# Engineering a nanobody against small ribosomal subunit protein bS6

The target is bacterial small ribosomal subunit protein bS6: MTNLYEVLFIVPPTLTDDSYKELSDKIKSTIENKHESEIVKFEEWANRKLAYTINNHKNGKYYLLETKCSPTCIKEVELILSFEKTSVLRFLIDKIAEKKVAK

The starting nanobody, numbered sequentially along its chain, is: EVQLVESGGGVVQPGRSLRLSCAASGFSVGSYRMHWVRQAPGKGLEWIGNINSEGTITYNPSLKSLVTISRDDSTNTLYLQMNSLRAEDTAIYYCARGFLLSPDFMFDLYWGKGTLVTVSS

Folding the sequences together gives this model.
């Protein structure tokens, strides 16, 4: 059984490209090795119209992952993020429920 | 195209109640974490509360007794009920879809334009 999840994680602005690639490759391979799993979106998030709301507290790079995977798979992703003490400043995971009332 | 449209604001007298609506299009309001926030004139944003995709509601403790958040999946609408309004409740009220990282910081994919509530005698 798979669910849709949205993951936000934040890395230091000084994180090297090599370190980020190592982290992102580990996350991607963990998901892609699972049956019926899919990465829908995995990209750096750029804050746009809400800058006044956030008021430039950009003390890191923000990445948004949207993935379809099992609860076990998302737990593995959570463990990866939680053990990366120097590469991941903070992360949040929300389950996206499939509701059929929106267009 | 994802849109959020707040409505229900206006000028009200102190002590009255008001219900604000947030109509969502392009996604199901029940699928994502949804927030209400407000910004009083000359002040920063104040988080009011959120409701997650499973229906769990969390409120700003300082506002918990004054507000109620609800959601109607069939009309794809988020609501904020406010009671016993006072002048300090004058603000632009926004709904938003996203994450809450701290009281002063929300990472949001989408915000509405807001609806103005003015509490004045």
């Amino acid at each position: 059984m798979t669910n849709l999840y949205e993951v936000l994680f934040i890395v230091p602005p000084t994180l090297t490209d090599d370190s980020y690639k190592e982290l992102s490759d580990k996350i991607k391979s963990t998901i892609e090795n699972k049956h019926e799993s899919e990465i829908v979106k995995f990209e750096e998030w750029a804050n746009r119209k809400l800058a006044y709301t956030i008021n430039n507290h950009k003390n890191g790079k923000y990445y948004l992952l949207e993935t379809k995977c099992s609860p076990t798979c998302i737990k593995e992703v959570e463990l990866i993020l939680s053990f990366e003490k120097t590469s991941v400043l903070r992360f949040l995971i929300d389950k996206i429920a499939e509701k059929k009332v929106a267009k | 195209e994802v849109q959020l449209v707040e409505s229900g604001g206006g000028v009200v007298q102190p002590g009255r109640s008001l219900r604000l609506s947030c109509a969502a299009s392009g996604f199901s309001v029940g699928s994502y974490r949804m927030h209400w926030v407000r910004q009083a004139p000359g002040k920063g944003l104040e988080w009011i509360g959120n409701i997650n995709s499973e229906g769990t509601i969390t409120y700003n403790p300082s506002l918990k007794s004054l507000v109620t958040i609800s959601r109607d999946d069939s009309t794809n609408t988020l609501y904020l009920q406010m009671n016993s309004l006072r002048a300090e409740d004058t603000a632009i009220y926004y709904c938003a879809r996203g994450f809450l990282l701290s009281p002063d910081f929300m990472f949001d994919l989408y915000w509405g334009k807001g609806t103005l509530v003015t509490v004045s005698s």

All structures and binding changes described here are computed predictions, not experimental observations.

## CDR1 and CDR3 against the target's strands

The first mutant carries R33Y, and its predicted binding is greatly reduced. In the starting design, R33 in CDR1 forms a salt bridge with target D94. Tyrosine can donate a hydrogen bond but has no positive charge to pair with the carboxylate. The mutant cannot be placed reliably on the target, so the lost charge pair is only a likely explanation. The starting design remains the incumbent, the best design so far and the parent of the next mutant.

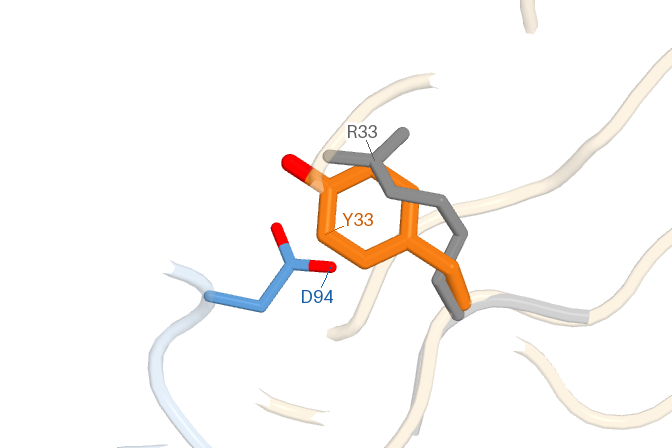
R33Y is overlaid on the incumbent's pose beside target D94, with the old side chain gray, the new one orange and the target blue. Dashes in these pictures mark polar contacts in a single prediction; the text follows the consensus of the predictions, so the two can differ.

F99R, in CDR3, also sharply reduces predicted binding. The binder's F99 ring rests against target E6, L8, L92 and D94. Arginine might seem a match for the two acids, but they already pair with binder arginines, and the two leucines are poor neighbors for a charge. No dependable pose emerges, and the inference is that this site prefers a nonpolar side chain.

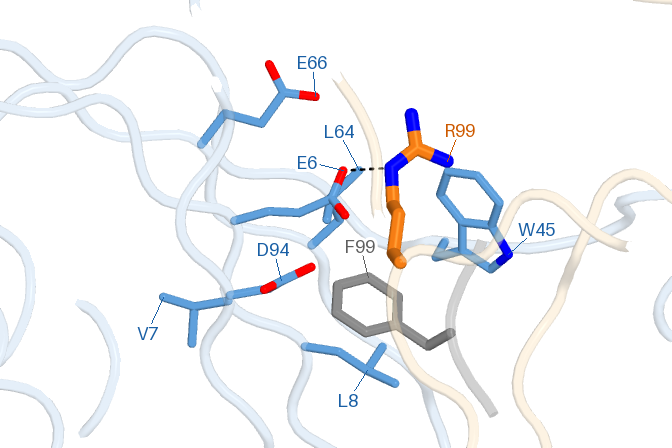
F99R is shown among target E6, V7, L8, W45, L64, E66 and D94.

With L109W, predicted binding is reduced. L109 in CDR3 lies against target W45. Tryptophan keeps the hydrophobic character but is larger and more rigid, so it may not fit the space that leucine occupies. The mutant's placement is too uncertain to confirm this.

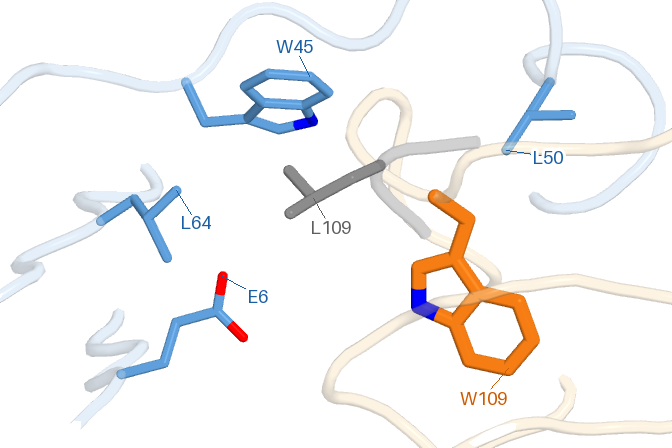
L109W is overlaid on the incumbent's pose near target E6, W45, L50 and L64.

## Around the target's C-terminal segment and E6

S28W improves predicted binding. In CDR1, both the old serine and the new tryptophan contact target K99, and binder F99 gains a contact with target L64. An indole ring can cover much more of a lysine's aliphatic chain than serine can, which plausibly contributes to the gain. This mutant becomes the incumbent.

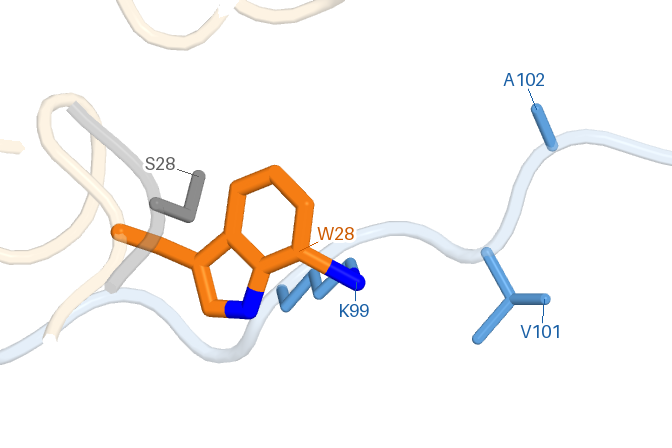
S28W is shown with target K99, V101 and A102.

Predicted binding is greatly reduced by S53L. S53 in CDR2 hydrogen bonds to the backbone of target K95 and touches target A97. A leucine side chain cannot make that bond, and it brings nonpolar bulk toward a polar backbone. Either effect could matter, although the model settles on no bound arrangement to inspect.

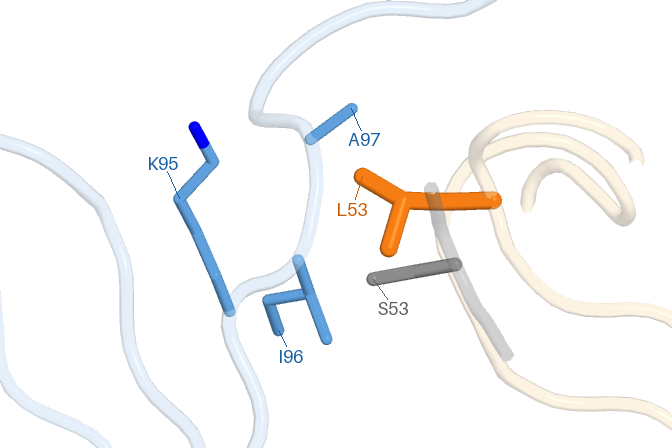
S53L is shown beside target K95, I96 and A97.

The next substitution, R97N, strongly reduces predicted binding. Binder R97, at the base of CDR3, forms a salt bridge with target E6. Asparagine is polar but shorter and neutral. Its contacts cannot be assigned with confidence, but the result suggests that polarity alone does not replace arginine's reach and charge.

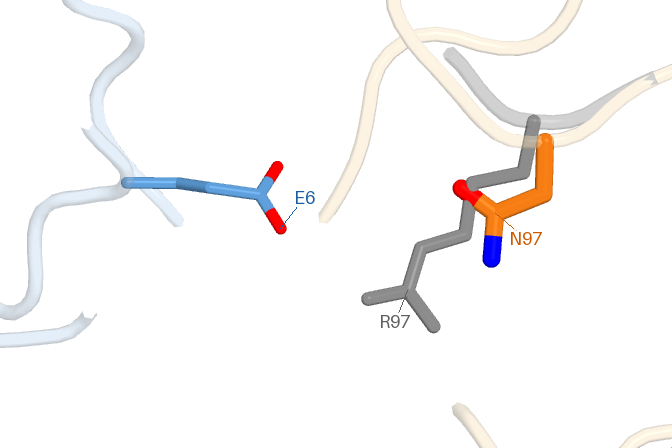
R97N is overlaid on the incumbent's pose beside target E6.

For W28Y+Y32L, predicted binding is greatly reduced. In the incumbent's CDR1, W28 meets target K99 while Y32 lies against target E6 and I96. The substitutions shrink one aromatic side chain and remove the other ring altogether, and no reliable pose results. Lost packing surface is a reasonable explanation, but the effect cannot be assigned to either position alone.

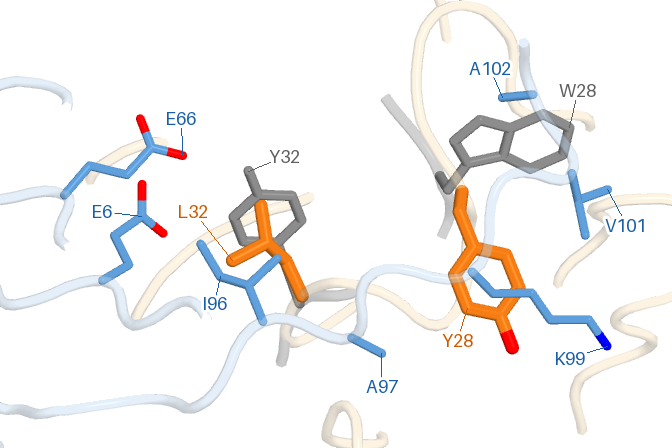
W28Y+Y32L is shown with target E6, E66, I96, A97 and K99.

R97Y leaves predicted binding much reduced. Again the binder gives up the arginine that pairs with target E6, and again the bound geometry is unresolved. Since a large neutral residue fares poorly just as a small one does, the missing charge is a more likely cause than size.

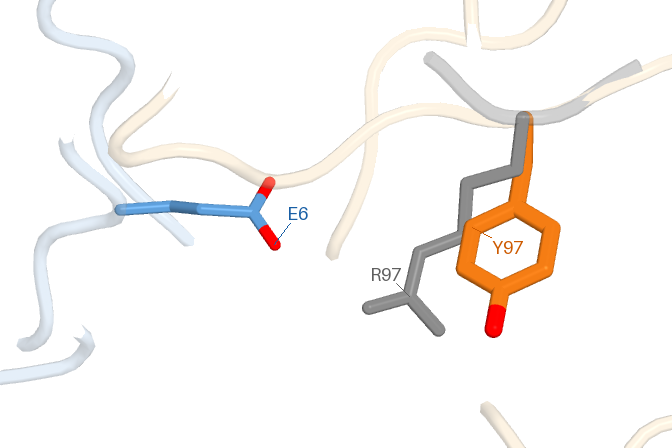
R97Y is overlaid on the incumbent's pose next to target E6.

A large reduction in predicted binding follows S31Y. S31 in CDR1 holds the backbone of target A97 through both a main-chain hydrogen bond and a side-chain one. Tyrosine also has a hydroxyl, but carries it far from the main chain. The mutant has no trustworthy placement, perhaps because the ring prevents the two backbones from approaching closely.

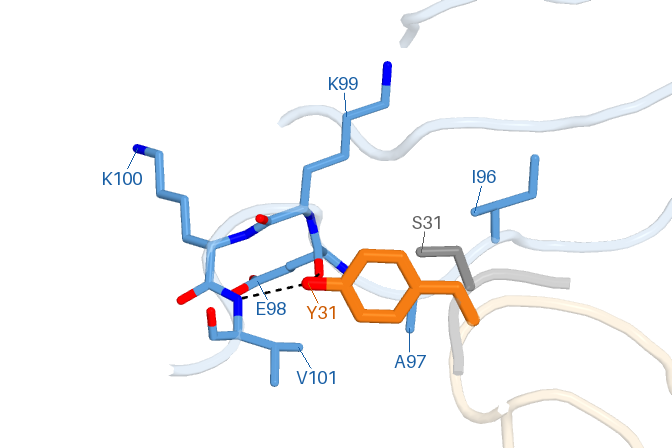
S31Y is shown along target residues I96 through V101.

## CDR3 near target I54, and the edges of CDR1 and CDR2

With T56R+D108F, predicted binding is improved. Position 56 in CDR2 makes no persistent target contact as either threonine or arginine. In CDR3, D108 only grazes target W45, L50 and I54, whereas F108 packs against target I54. Exchanging a carboxylate for a ring suits these hydrophobic neighbors, although neither substitution is tested alone. Both join S28W in the new incumbent.

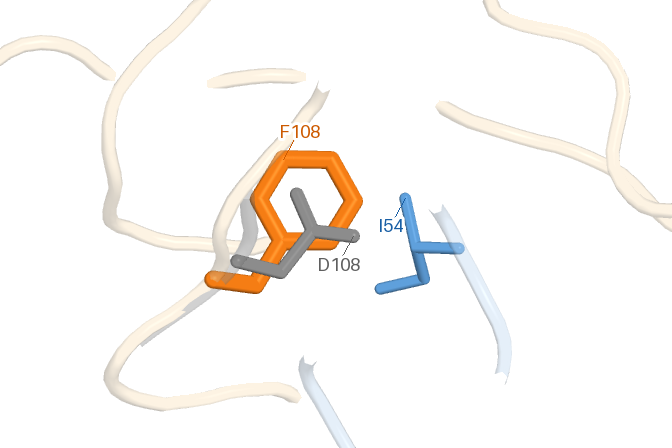
D108F is shown beside target I54.

G30S+M106L leaves predicted binding essentially unchanged. Binder position 30 brushes target A97 before and after, and leucine at CDR3 position 106 contacts target I54 as methionine does. Elsewhere, binder F99 and F105 gain contacts with target V7 and R90, respectively, and binder F108 gains a backbone hydrogen bond with target Y52. Binder W28, however, loses its contacts with target A97 and E98. These shifts may offset one another, and the incumbent is retained.

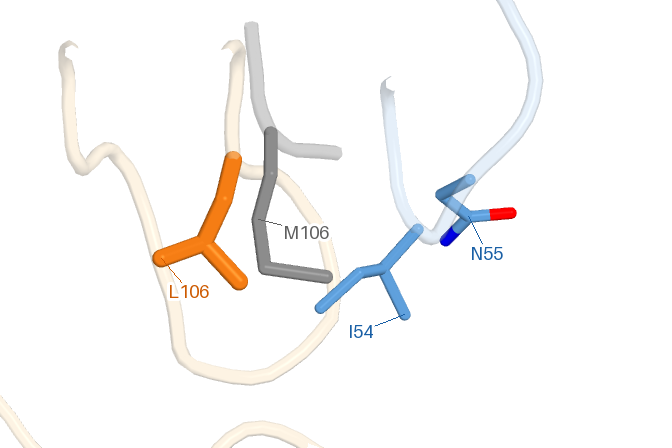
M106L is shown with target I54 and N55.

Predicted binding is reduced in the W28S+E54D mutant. In this incumbent, W28 spans target A97, E98 and K99, while serine reaches only K99. Neither acid at CDR2 position 54 has a stable partner here, but neighboring S53 loses its hydrogen bond to the target K95 backbone. The outcome agrees with the earlier benefit of tryptophan at position 28, though E54D may contribute.

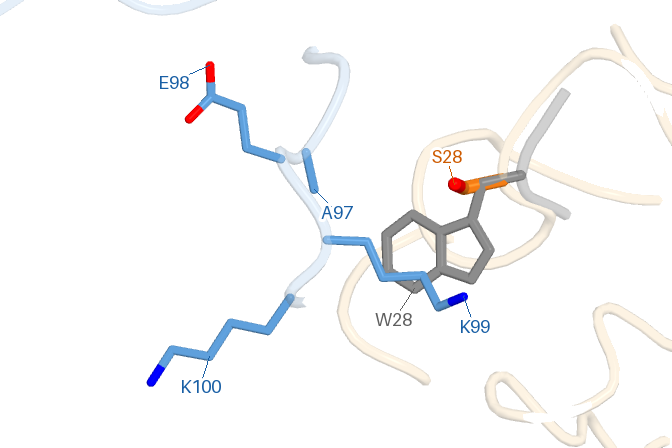
W28S is shown beside target A97, E98, K99 and K100.

R97G+F108Y greatly reduces predicted binding. Glycine at binder position 97 abandons the salt bridge with target E6. Binder Y108 only skims target T53, in place of the packing between F108 and target I54, and binder Y110 loses contact with target W45. The other R97 mutants suggest that removing the arginine could suffice, so this result says little about tyrosine at position 108.

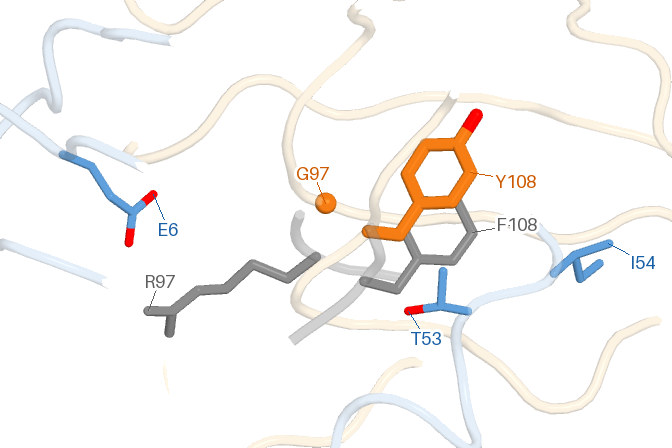
R97G+F108Y is shown with target E6, T53 and I54.

## The target's charged residues and the loops around them

The substitution F105E improves predicted binding. F105 in CDR3 contacts target I10, N55, H57 and L92, and glutamate trades this packing for a salt bridge with target R90. Nearby, binder F107 gains target I10 and L92 while leaving target W45. Binder S53 also gains target I96, and binder W28 loses target A97. The design seems to acquire a charge pair while F107 covers part of the vacated hydrophobic surface. F105E is carried forward in the incumbent.

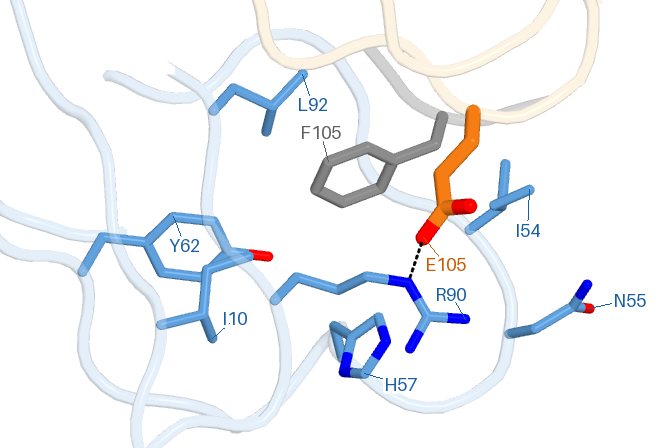
F105E is shown among target I10, I54, N55, H57, Y62, R90 and L92.

After V29L, predicted binding is about the same. Neither valine nor leucine at this CDR1 position keeps a contact with the target, so the conservative exchange probably has little bearing on the interface. The incumbent keeps V29.

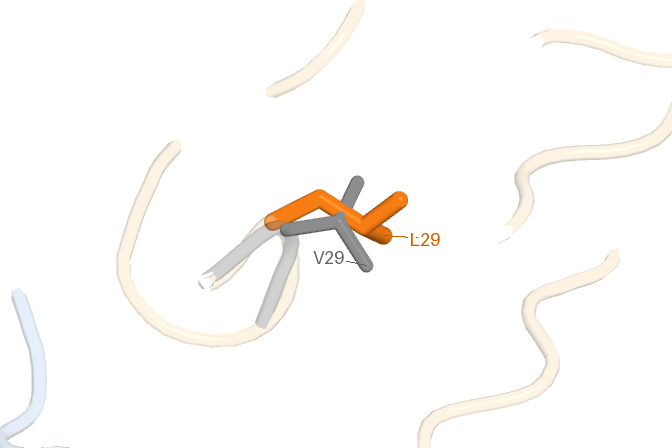
V29L is shown with no target residue close enough to draw.

Y32R+S53W reduces predicted binding. Binder Y32 contacts target E6 and I96 and hydrogen bonds to target E66. Arginine keeps the I96 contact, forms salt bridges with both acids and bonds to the target A97 backbone. Binder W53, like serine, bonds to the target K95 backbone, and it extends its packing from target I96 to K95 and A97.

Those local contacts look favorable, but others disappear. Binder S31 loses its side-chain bond to target A97, binder E54 loses a salt bridge it now makes with target K95, and binder Y110 leaves target W45. The new side chains may make their contacts at their neighbors' expense, although the two substitutions cannot be judged separately.

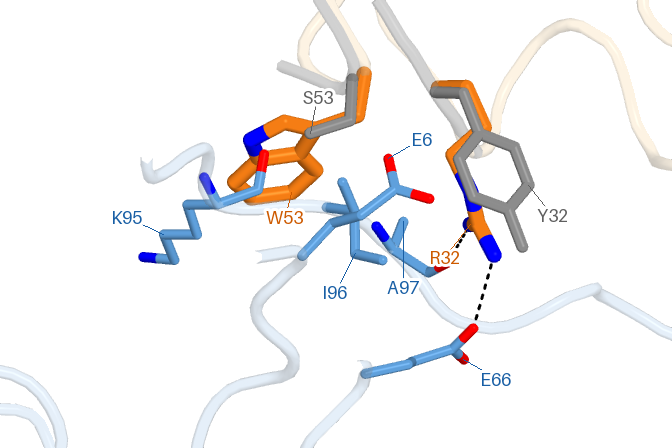
Y32R+S53W is shown with target E6, E66, K95, I96 and A97.

For R33K+F99L, the reduction in predicted binding is large. Lysine at binder position 33 preserves the salt bridge with target D94. Binder L99, however, scarcely reaches target L92, where phenylalanine covers target E6, L8, L92 and D94. In CDR2, S53 loses its hold on target K95 and I96, and E54 its salt bridge, while framework W111 gains a contact with target Y52. An underfilled site at position 99 is a plausible cause, but the shorter lysine could also shift the binder.

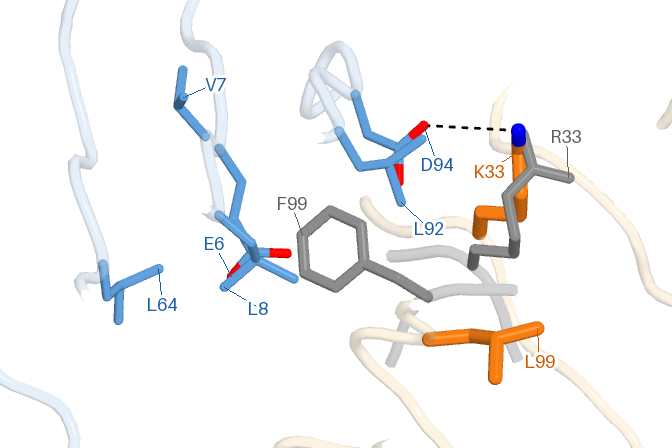
R33K+F99L is shown with target E6, V7, L8, L64, L92 and D94.

Predicted binding is reduced by E105L. The binder's salt bridge with target R90 gives way to a leucine contact with target T53, and binder S53 gains a contact with target A97. Glutamate thus outperforms both phenylalanine and leucine, which suggests that position 105 benefits more from complementary charge than from hydrophobic surface.

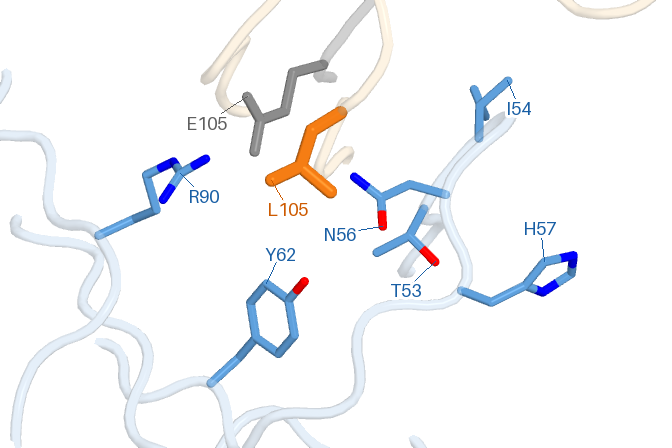
E105L is shown among target T53, I54, N56, H57, Y62 and R90.

## The whole interface

The best design is the last incumbent, S28W+T56R+F105E+D108F. Its predicted binding is greatly improved over the start, and its interface is modelled with moderate confidence.

Its sequence is: EVQLVESGGGVVQPGRSLRLSCAASGFWVGSYRMHWVRQAPGKGLEWIGNINSEGRITYNPSLKSLVTISRDDSTNTLYLQMNSLRAEDTAIYYCARGFLLSPDEMFFLYWGKGTLVTVSS

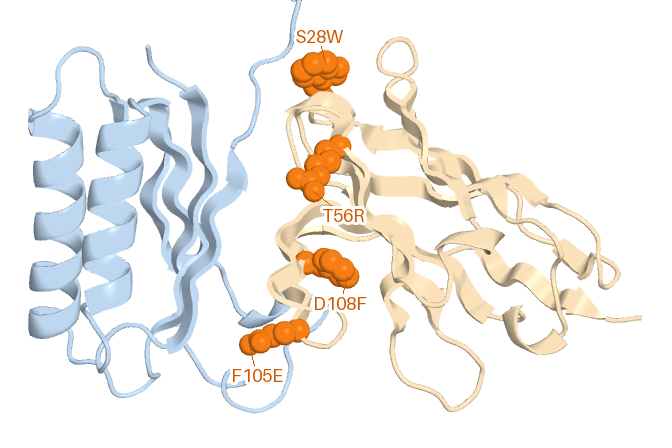
The final complex is shown with the target pale blue, the binder pale orange and the side chains that differ from the start as orange spheres.

The predictions favor a binder that covers the hydrophobic face of the target's strands and pairs with the charges around it. Binder F99 and F107 supply aromatic rings over target L8 and L92, and leucine is preferred to tryptophan at position 109, against target W45. Around this core, the favored binder residues are R33 for target D94, R97 for target E6 and E105 for target R90. Binder F108 appears to suit target I54, although its benefit is seen only together with T56R.

Along the target's C-terminal segment, the predictions favor small hydrogen-bonding serines at binder positions 31 and 53, a broad tryptophan at 28 and, on the evidence of paired substitutions only, tyrosine at 32. They argue against neutralizing binder positions 33, 97 or 105, replacing the ring at 99, or adding bulk where a serine already bonds to the target's backbone.